Fitting a minibinder to a Lentibacillus thioredoxin

The surface that the binder covers is made of a strand, the loop and helix that follow it, a second loop nearby, and the first few residues of the chain. It belongs to a thiol-disulfide isomerase, or thioredoxin, from Lentibacillus, and it mixes arginines, lysines and histidines with a few hydrophobic side chains. The binder is a helical miniprotein of 66 residues.

Target sequence: MKLRDQMPGLEGATDWLNSKPLSKTNWIGEVPVLVYFWSVSCETCKNAIPKLNQLYNSYDGRLAMIAVHMPRTQGDYERAEVRRSAEAHHISQPILIDNDHQLTSRFKTRYVPAFYLFDQDGRLRHKHSGHGGIRTLERRISKIITEIN

Starting binder: KKEALAKLYAILEEFRQAGDVEMYEIVLEYIEFVEEVEESEVTDDEIEDMFGMYGEYLEEFKKRHQ

Predicted structure:
Amino acid sequence: MKLRDQMPGLEGATDWLNSKPLSKTNWIGEVPVLVYFWSVSCETCKNAIPKLNQLYNSYDGRLAMIAVHMPRTQGDYERAEVRRSAEAHHISQPILIDNDHQLTSRFKTRYVPAFYLFDQDGRLRHKHSGHGGIRTLERRISKIITEIN
Amino acid sequence: KKEALAKLYAILEEFRQAGDVEMYEIVLEYIEFVEEVEESEVTDDEIEDMFGMYGEYLEEFKKRHQ
């Protein structure tokens, strides 16, 4: 994905946790959206989740956040394991289960964790992979929110 | 910004020489993103922060493969 590309569609999810099925039209014109990819088998992803939860809660609706579960190992395909892990790590944001790799393919995600930040018009403003870079992500979010005002 | 980008290219080469294909591709993706954004959108501090993170990965890899 390139800078200012339109956010890919969210269709084809295996299941949704913590939310009814959502579409990008729920947020375009309203708030920026952070989409991040994680796996139950990814320890570095799970180590980042507490900071992502804090970030989500601190913006109190001014930032939408979607946790996309991307299976990597056979055990990652078990929806019960995704639910259990999400509860254990206190993920309250919407979770999209992507067992058919539909979102993975549209976003062209190869490594987890992966982060994709879209502005309120649904255009890509920041992306990176690998654990860490949360401070950079916070700075980008704050800048975008300032631009809305 | 030129100096910060030079650091990213230097560590990209270190990952290539180390044979860490995953981190090589991760760093390359970030470089390509940074080069496409306007200067005001990505600060030197942000690039340095990511460089620091990649440096930690490189040091871990070297310790495991000495």
């Amino acid at each position: 994905m390139k800078l200012r590309d339109q956010m890919p569609g969210l269709e084809g999810a295996t299941d949704w946790l913590n939310s009814k099925p959502l579409s990008k039209t729920n947020w375009i014109g309203e708030v920026p959206v952070l989409v991040y990819f994680w796996s139950v088998s990814c320890e570095t992803c799970k180590n980042a989740i507490p900071k992502l939860n804090q970030l989500y809660n601190s913006y109190d609706g001014r930032l939408a956040m979607i946790a996309v579960h991307m299976p990597r190992t056979q055990g990652d395909y078990e929806r019960a394991e995704v639910r259990r892990s999400a509860e254990a790590h206190h993920i309250s944001q919407p979770i999209l289960i992507d067992n058919d790799h539909q979102l993975t393919s549209r976003f062209k995600t190869r490594y987890v964790p992966a982060f994709y930040l879209f502005d309120q018009d649904g255009r890509l403003r920041h992306k990176h992979s690998g654990h860490g870079g949360i401070r950079t992500l916070e700075r980008r979010i704050s800048k975008i929110i300032t631009e809305i005002n | 910004k030129k100096e910060a980008l030079a650091k990213l290219y230097a560590i990209l080469e270190e990952f290539r020489q180390a044979g860490d294909v995953e981190m090589y591709e991760i760093v390359l993706e970030y470089i390509e993103f940074v080069e496409e954004v306007e200067e005001s959108e990505v600060t030197d501090d942000e690039i340095e922060d990511m460089f620091g993170m990649y440096g930690e990965y490189l040091e871990e890899f070297k310790k495991r493969h000495q």

Every structure and outcome here is computed, so treat each as a plausible estimate and not a measurement. Each step places one or more mutations in the parent, meaning the best design so far.

At the start, the binder's second helix lays Glu22, Glu25 and Ile26 against target Tyr111, and Phe33 against target Leu3, His126 and Lys127. A loop then leads into the third helix, which runs past target Thr136, His128 and His131.

We begin with E25I+E46P and its predicted consequence for complex formation: a large loss. Binder Glu25 forms a salt bridge with target Arg110 and a hydrogen bond with Tyr111, while binder Glu46 rests on target Thr136. The variant cannot be placed reliably on the target. Isoleucine cannot make those polar bonds, and proline may disturb the third helix, so either could be responsible.

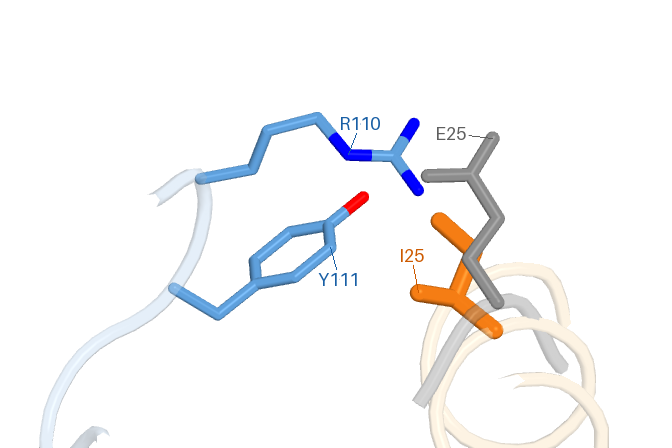
E25I overlaid on the parent's pose near target Arg110 and Tyr111, with the old side chain gray, the new one orange and target residues blue. Here and below, any dashes link polar atoms that lie close in one sampled model; only those that persist from model to model count as bonds in the text.

Should the binder carry E36S+F61Y, its affinity is expected to fall. Glu36, in the binder's loop, only grazes target Lys2 and Leu3, and Phe61, in its third helix, has no lasting partner on the target. The variant's position is uncertain, and such sparse contacts do not explain the loss.

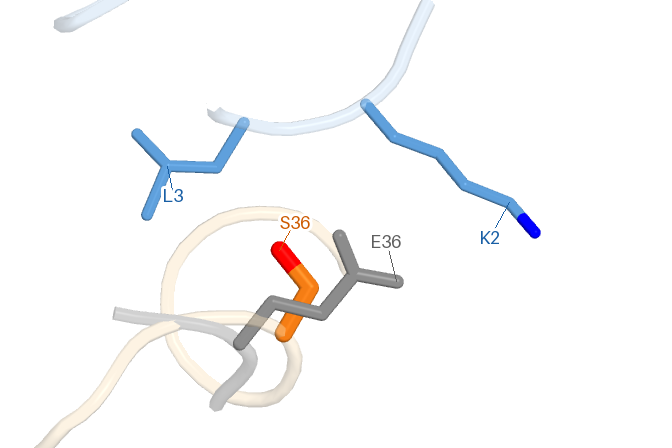
E36S beside target Lys2 and Leu3.

Bottom line on V42I+D49S: much poorer predicted binding. The binder's loop residue Val42 brushes target Arg140, and its third-helix Asp49 lies at the edge of target Arg135 and Thr136. No dependable complex emerges for the variant. Removing a negative charge near arginines may hurt, but the mutations cannot be judged separately.

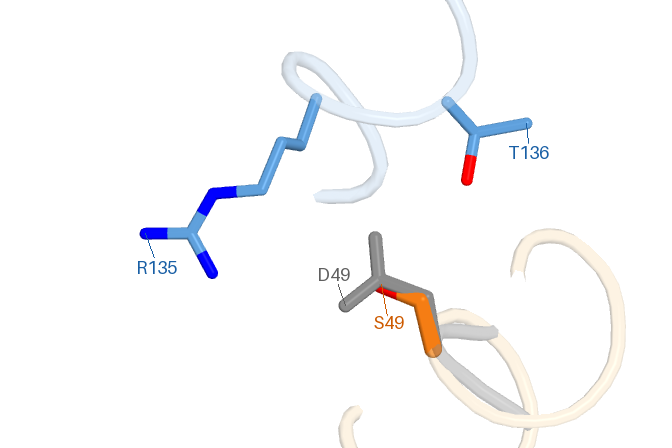
D49S overlaid on the parent's pose, with target Arg135 and Thr136.

The way I see it, E25N+I26L is a loss for modelled binding. Asparagine is shorter than binder Glu25 and uncharged, so it cannot keep the salt bridge to target Arg110. Leucine reshapes the side chain that sits against target Tyr111 and Ser129. With no trustworthy placement of the variant, both remain only possible causes.

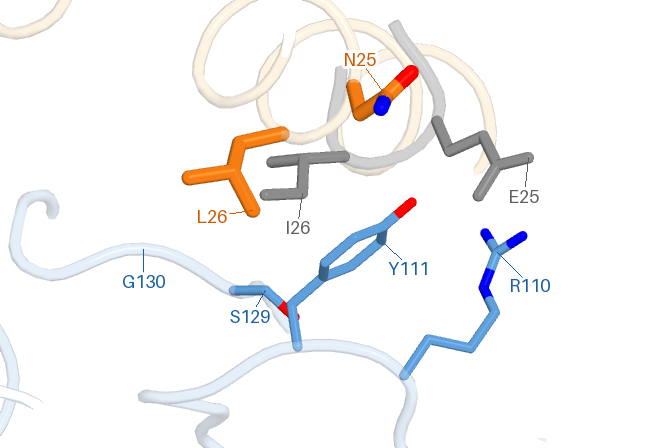
I26L and E25N with target Arg110, Tyr111, Ser129 and Gly130.

For E22Y+E46Q, the computed consequence for complex formation is a large loss. Binder Glu22 and Glu46 lean on target Tyr111 and Thr136 respectively, and where their replacements would sit is unresolved. Notice that every variant so far removes negative charge from a binder facing a basic surface, which may be a shared cause.

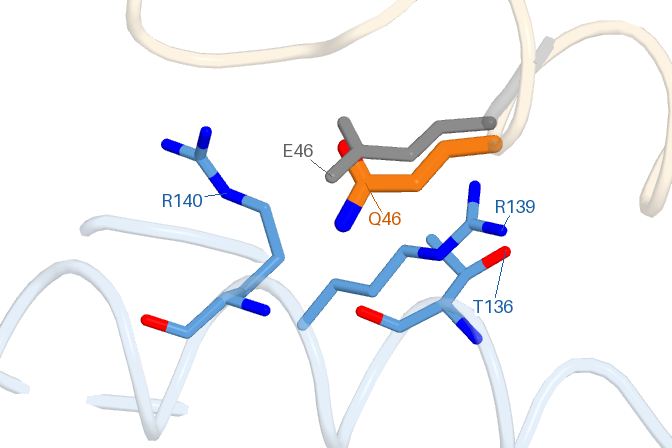
E46Q overlaid on the parent's pose, with target Thr136, Arg139 and Arg140.

Should the binder carry A10S+E46D, its predicted affinity rises. Position 10, in the first helix, stays out of the interface. Binder Asp46 keeps the contact with target Thr136 and adds salt bridges to Arg139 and Arg140, so the shorter acid seems to place its charge better, although it is not tested alone.

Elsewhere, binder Phe33 reaches target Leu124, binder Met53 reaches target Gly130, and binder Asp45 gains a backbone hydrogen bond with target Arg139. The binder's loop gives up a hydrogen bond to target Lys143 and a salt bridge to Arg140. This variant becomes the parent.

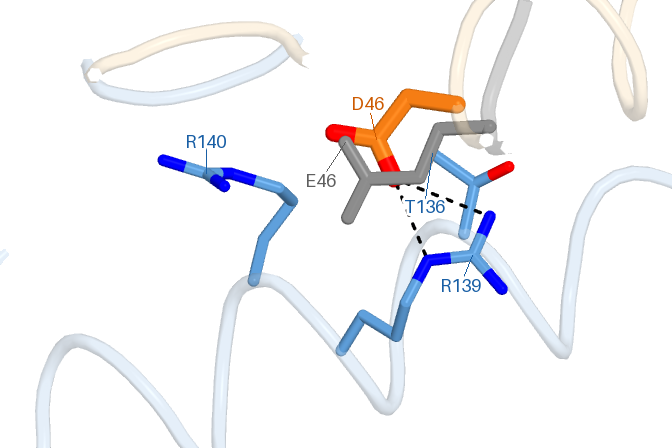
E46D among target Thr136, Arg139 and Arg140.

Bottom line on I26M: predicted binding is about the same. Methionine covers target Tyr111 and Ser129 as isoleucine does, which suggests that either hydrophobic shape fits here. Binder Phe33 slips off target Leu124, and the parent is kept.

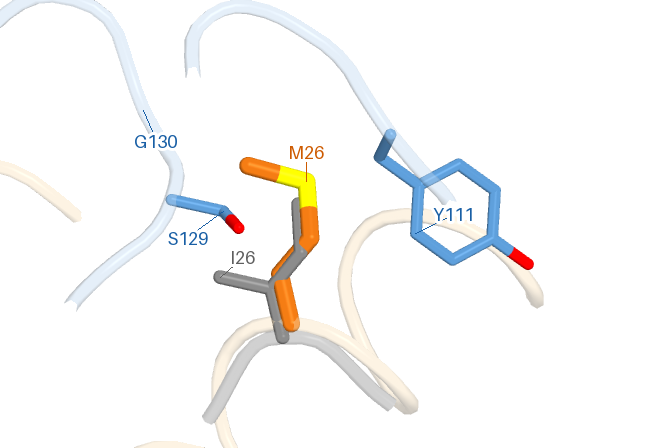
I26M with target Tyr111, Ser129 and Gly130.

As I read the prediction, E22I+I26M is a loss for binding. Both new side chains still lie against target Tyr111, and binder Phe33 again leaves target Leu124. Since I26M alone is neutral, suspicion falls on E22I in this setting. The contacts offer no clear reason, though the lost charge may matter.

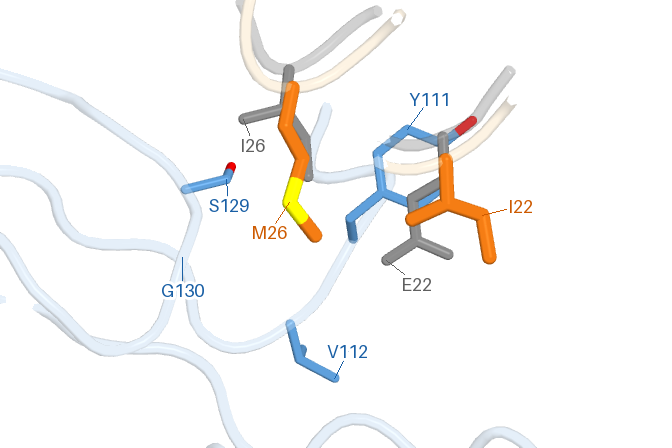
I26M and E22I with target Tyr111, Val112, Ser129 and Gly130.

Now take E25M+D46E and its modelled consequence for complex formation: a loss. Binder Met25 stays against target Tyr111 but gives up the hydrogen bond to it and the salt bridge to Arg110. Binder Glu46 pairs with target Arg140 but misses Arg139, and the contacts recently gained by binder Asp45 and Met53 disappear. Both mutations shed polar bonds, so both may contribute.

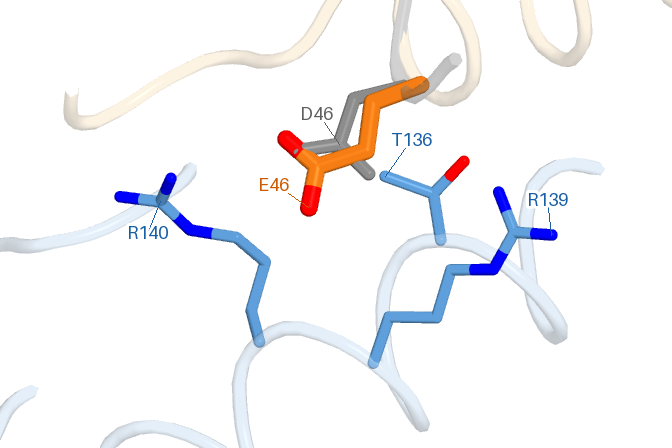
D46E with target Thr136, Arg139 and Arg140.

Should the binder carry E22I+F33D+E38D+D46E, its affinity is expected to fall steeply. Binder Phe33 nestles among target Leu3, Leu124, His126 and Lys127, where a small charged aspartate is probably a poor substitute for an aromatic ring. Yet the variant, which finds no convincing fit, also alters binder residue 22 beside target Tyr111, the salt-bridging Asp46, and loop residue 38 outside the interface. F33D is therefore only the leading suspect.

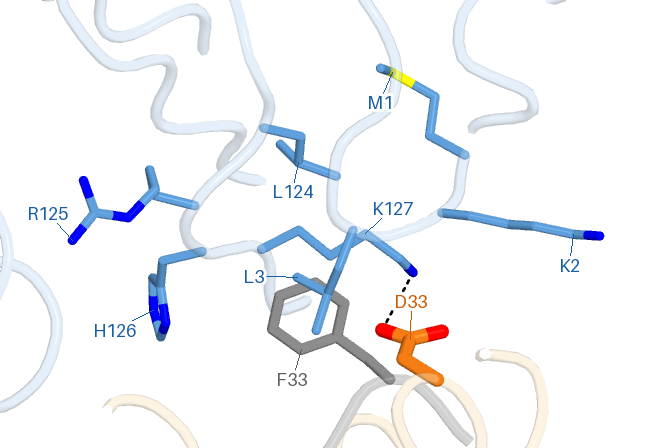
F33D with target residues including Leu3, Leu124, His126 and Lys127.

Bottom line on E41L: poorer computed binding. In the parent, loop residue Glu41 forms salt bridges with target Arg4 and Arg125. Leucine retains the contact with target Leu3 and the backbone hydrogen bond to Arg140, but cannot pair with a charge, which likely accounts for the loss. Farther off, binder Met53 leaves target Gly130, and binder Tyr57 loses its bond to the backbone of target His131.

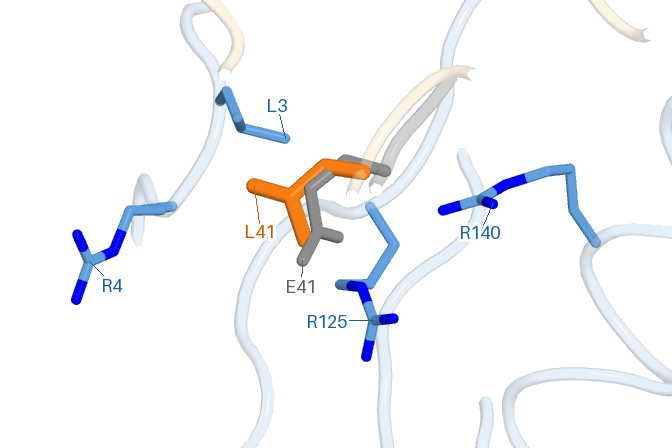
E41L with target Leu3, Arg4, Arg125 and Arg140.

The way I see it, I26V+D45W is a large predicted loss for binding. Valine trims the side chain facing target Tyr111 and Ser129, while tryptophan puts a bulky neutral ring where binder Asp45 has a backbone hydrogen bond with target Arg139. The variant's docking is too uncertain to tell which matters more.

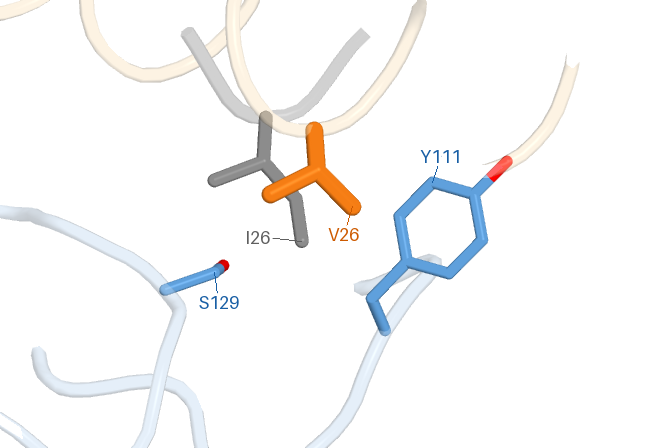
I26V overlaid on the parent's pose, with target Tyr111 and Ser129.

Consider I11L+I26M+G52D+K63R and its predicted consequence for complex formation: a large gain. Where Gly52 of the third helix offered no regular contact, Asp52 meets target Thr136 and forms a salt bridge with Arg139. Binder Met26 extends over target Gly130 as well as Tyr111 and Ser129. Binder Leu11 stays clear of the target, and Arg63 only skims target His131.

The binder also settles into a different position. Its Glu29 now touches target Tyr111 and hydrogen bonds to Ser129, and its Phe33 reaches target Lys2. In exchange, binder Glu22 leaves target Tyr111, and binder Glu25 and Glu41 lose their salt bridges to target Arg110 and Arg4 respectively. G52D is an appealing explanation, as it adds an acid opposite an arginine, but no variant isolates it. All four mutations pass into the new parent.

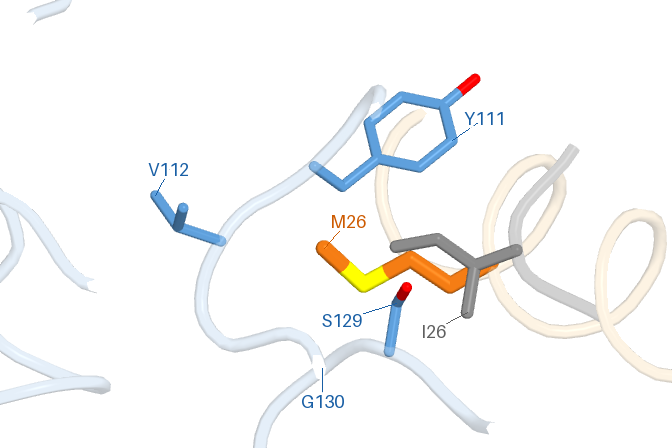
I26M with target Tyr111, Val112, Ser129 and Gly130.

Should this binder carry E25M, its modelled affinity falls. Methionine still touches target Tyr111 but cannot keep glutamate's hydrogen bond to it. The binder moves, so that its Met26 leaves target Gly130 and its Glu29 trades target Tyr111 and Ser129 for Arg110. Binder Glu22 and Glu41 recover their earlier partners, apparently without making up the difference.

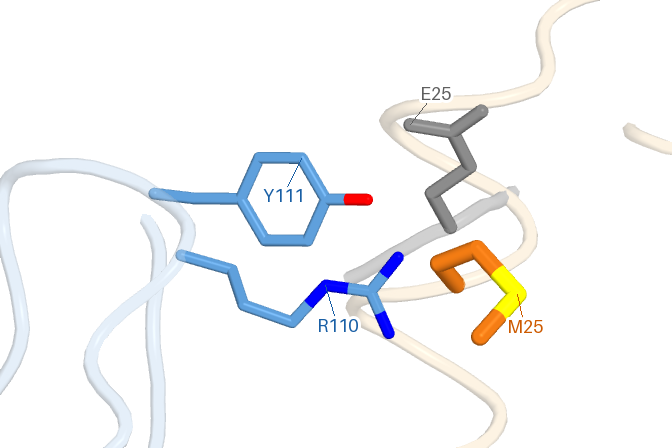
E25M beside target Arg110 and Tyr111.

Bottom line on Y57M: improved binding in the prediction. By now Tyr57, in the binder's third helix, makes only glancing contact with target His128 and Ser129, and methionine is just as marginal beside target Gly132. Binder Asp46 gains contact with target Leu3 and binder Asp49 with target Thr136, while binder Glu48 parts from target Arg139. The local contacts do not explain the gain, though removing the ring may let the helix settle. Met57 is carried forward.

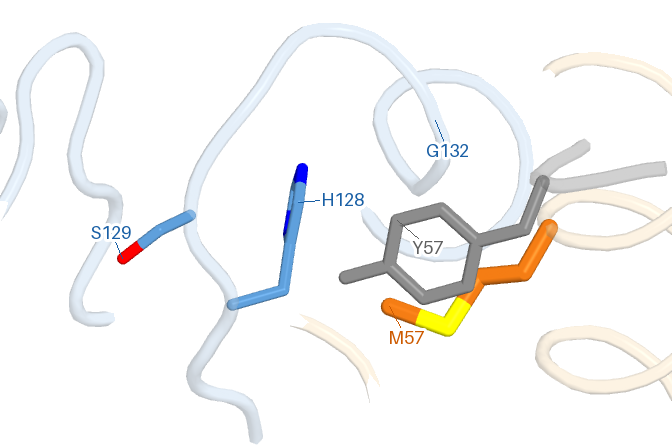
Y57M with target His128, Ser129 and Gly132.

To my eye, D49N is close to a non-event for predicted binding. Binder Asp49 touches target Thr136 and forms a salt bridge with Arg140, whereas asparagine lies against that arginine and hydrogen bonds to target His126. Binder Asp52 gains a backbone hydrogen bond with target Thr136, while binder Phe33 and Asp45 lose target His126 and Arg140 respectively. The exchanges seem to cancel, and the parent stands.

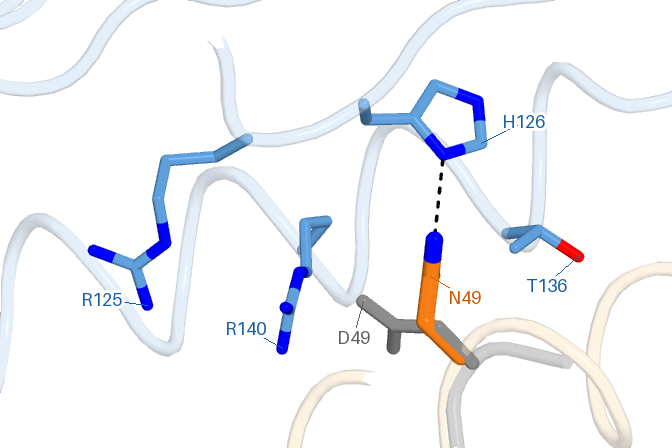
D49N with target Arg125, His126, Thr136 and Arg140.

For E29W, the computed consequence for complex formation is no real difference. Glu29, in the binder's second helix, has a salt bridge to target Lys127 and a hydrogen bond to Ser129. Tryptophan instead spreads across target Arg110, Ala114, Tyr116 and the strand from Lys127 to Ser129. The broader contact may merely repay the lost polar bonds, and Glu29 stays.

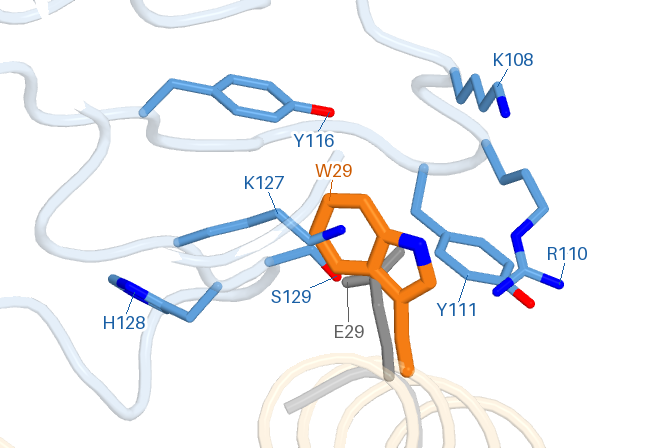
E29W with target residues including Arg110, Tyr116, Lys127 and Ser129.

Should the binder carry E22I+E25M, its affinity is expected to rise. Residue 22 has no regular target partner before or after, and Met25 lies against target Tyr111 as Glu25 does. Farther away, binder Asp46 and Asp49 gain salt bridges to target Arg125, binder Glu60 meets target His131, and binder Asp49 leaves target Thr136.

Both mutations appear in earlier losses, so context matters. In this parent Glu25 already lacks its hydrogen bond to target Tyr111 and Glu22 is off that ring, so replacing them plausibly costs less. Which one supplies the gain is unknown, and both enter the parent.

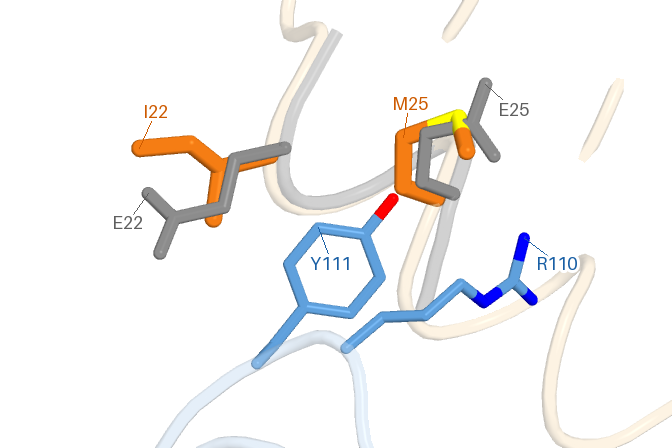
E25M and E22I with target Arg110 and Tyr111.

Bottom line on D52L+E60D: poorer predicted binding. Binder Leu52 keeps target Thr136 but loses the salt bridge to Arg139. The shorter Asp60, also in the third helix, gives up target His131 and bonds to the backbone of Gly132 instead. Binder Asp45 picks up target Arg139 and Lys143, but the second helix loses salt bridges to target Lys127 and Arg110 and a backbone hydrogen bond to Leu3. Either mutation could be the cause, and neither is kept.

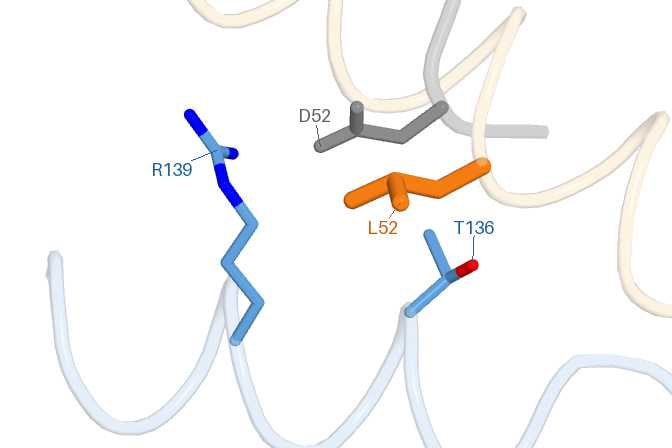
D52L with target Thr136 and Arg139.

The best design overall is thus A10S+I11L+E22I+E25M+I26M+E46D+G52D+Y57M+K63R. It is predicted to bind far better than the starting design, and its interface is modelled with confidence.

Final binder: KKEALAKLYSLLEEFRQAGDVIMYMMVLEYIEFVEEVEESEVTDDDIEDMFDMYGEMLEEFKRRHQ

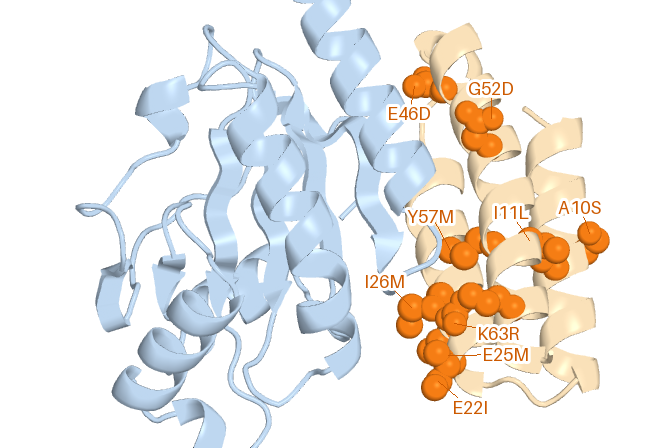
The whole final complex, with the target pale blue, the binder pale orange and side chains that differ from the start as orange spheres.

What the predictions favor against this target is, first, an acidic third helix facing its basic residues. Binder Asp46 pairs with target Arg4 and Arg125, binder Asp45 and Asp49 with target Arg140, and binder Asp52 with target Arg139. Binder Glu48 and Glu59 extend the pattern to target Lys143 and Arg135. Binder Glu56 hydrogen bonds to the backbone at the start of the target's helix, and binder Glu60 to target His131. Several of these roles rest on the modelled structure alone.

Second, the predictions favor hydrophobic side chains along the target's strand and neighboring loops. These are an aromatic ring at binder position 33 beside target Leu3 and Leu124, and methionines at binder positions 25, 26 and 53, against target Tyr111, Ser129 and His128 respectively. There is some freedom, since binder position 29 accepts glutamate or tryptophan and position 49 aspartate or asparagine.

The predictions argue against removing the acid at binder position 41, or at position 25 while it still hydrogen bonds to the target. With less certainty, because the mutations come in combination, they also disfavor aspartate at 33, tryptophan at 45, proline or glutamine at 46, and leucine at 52. Before trading an acid for a hydrophobic residue on this surface, check what that acid is doing in the current parent.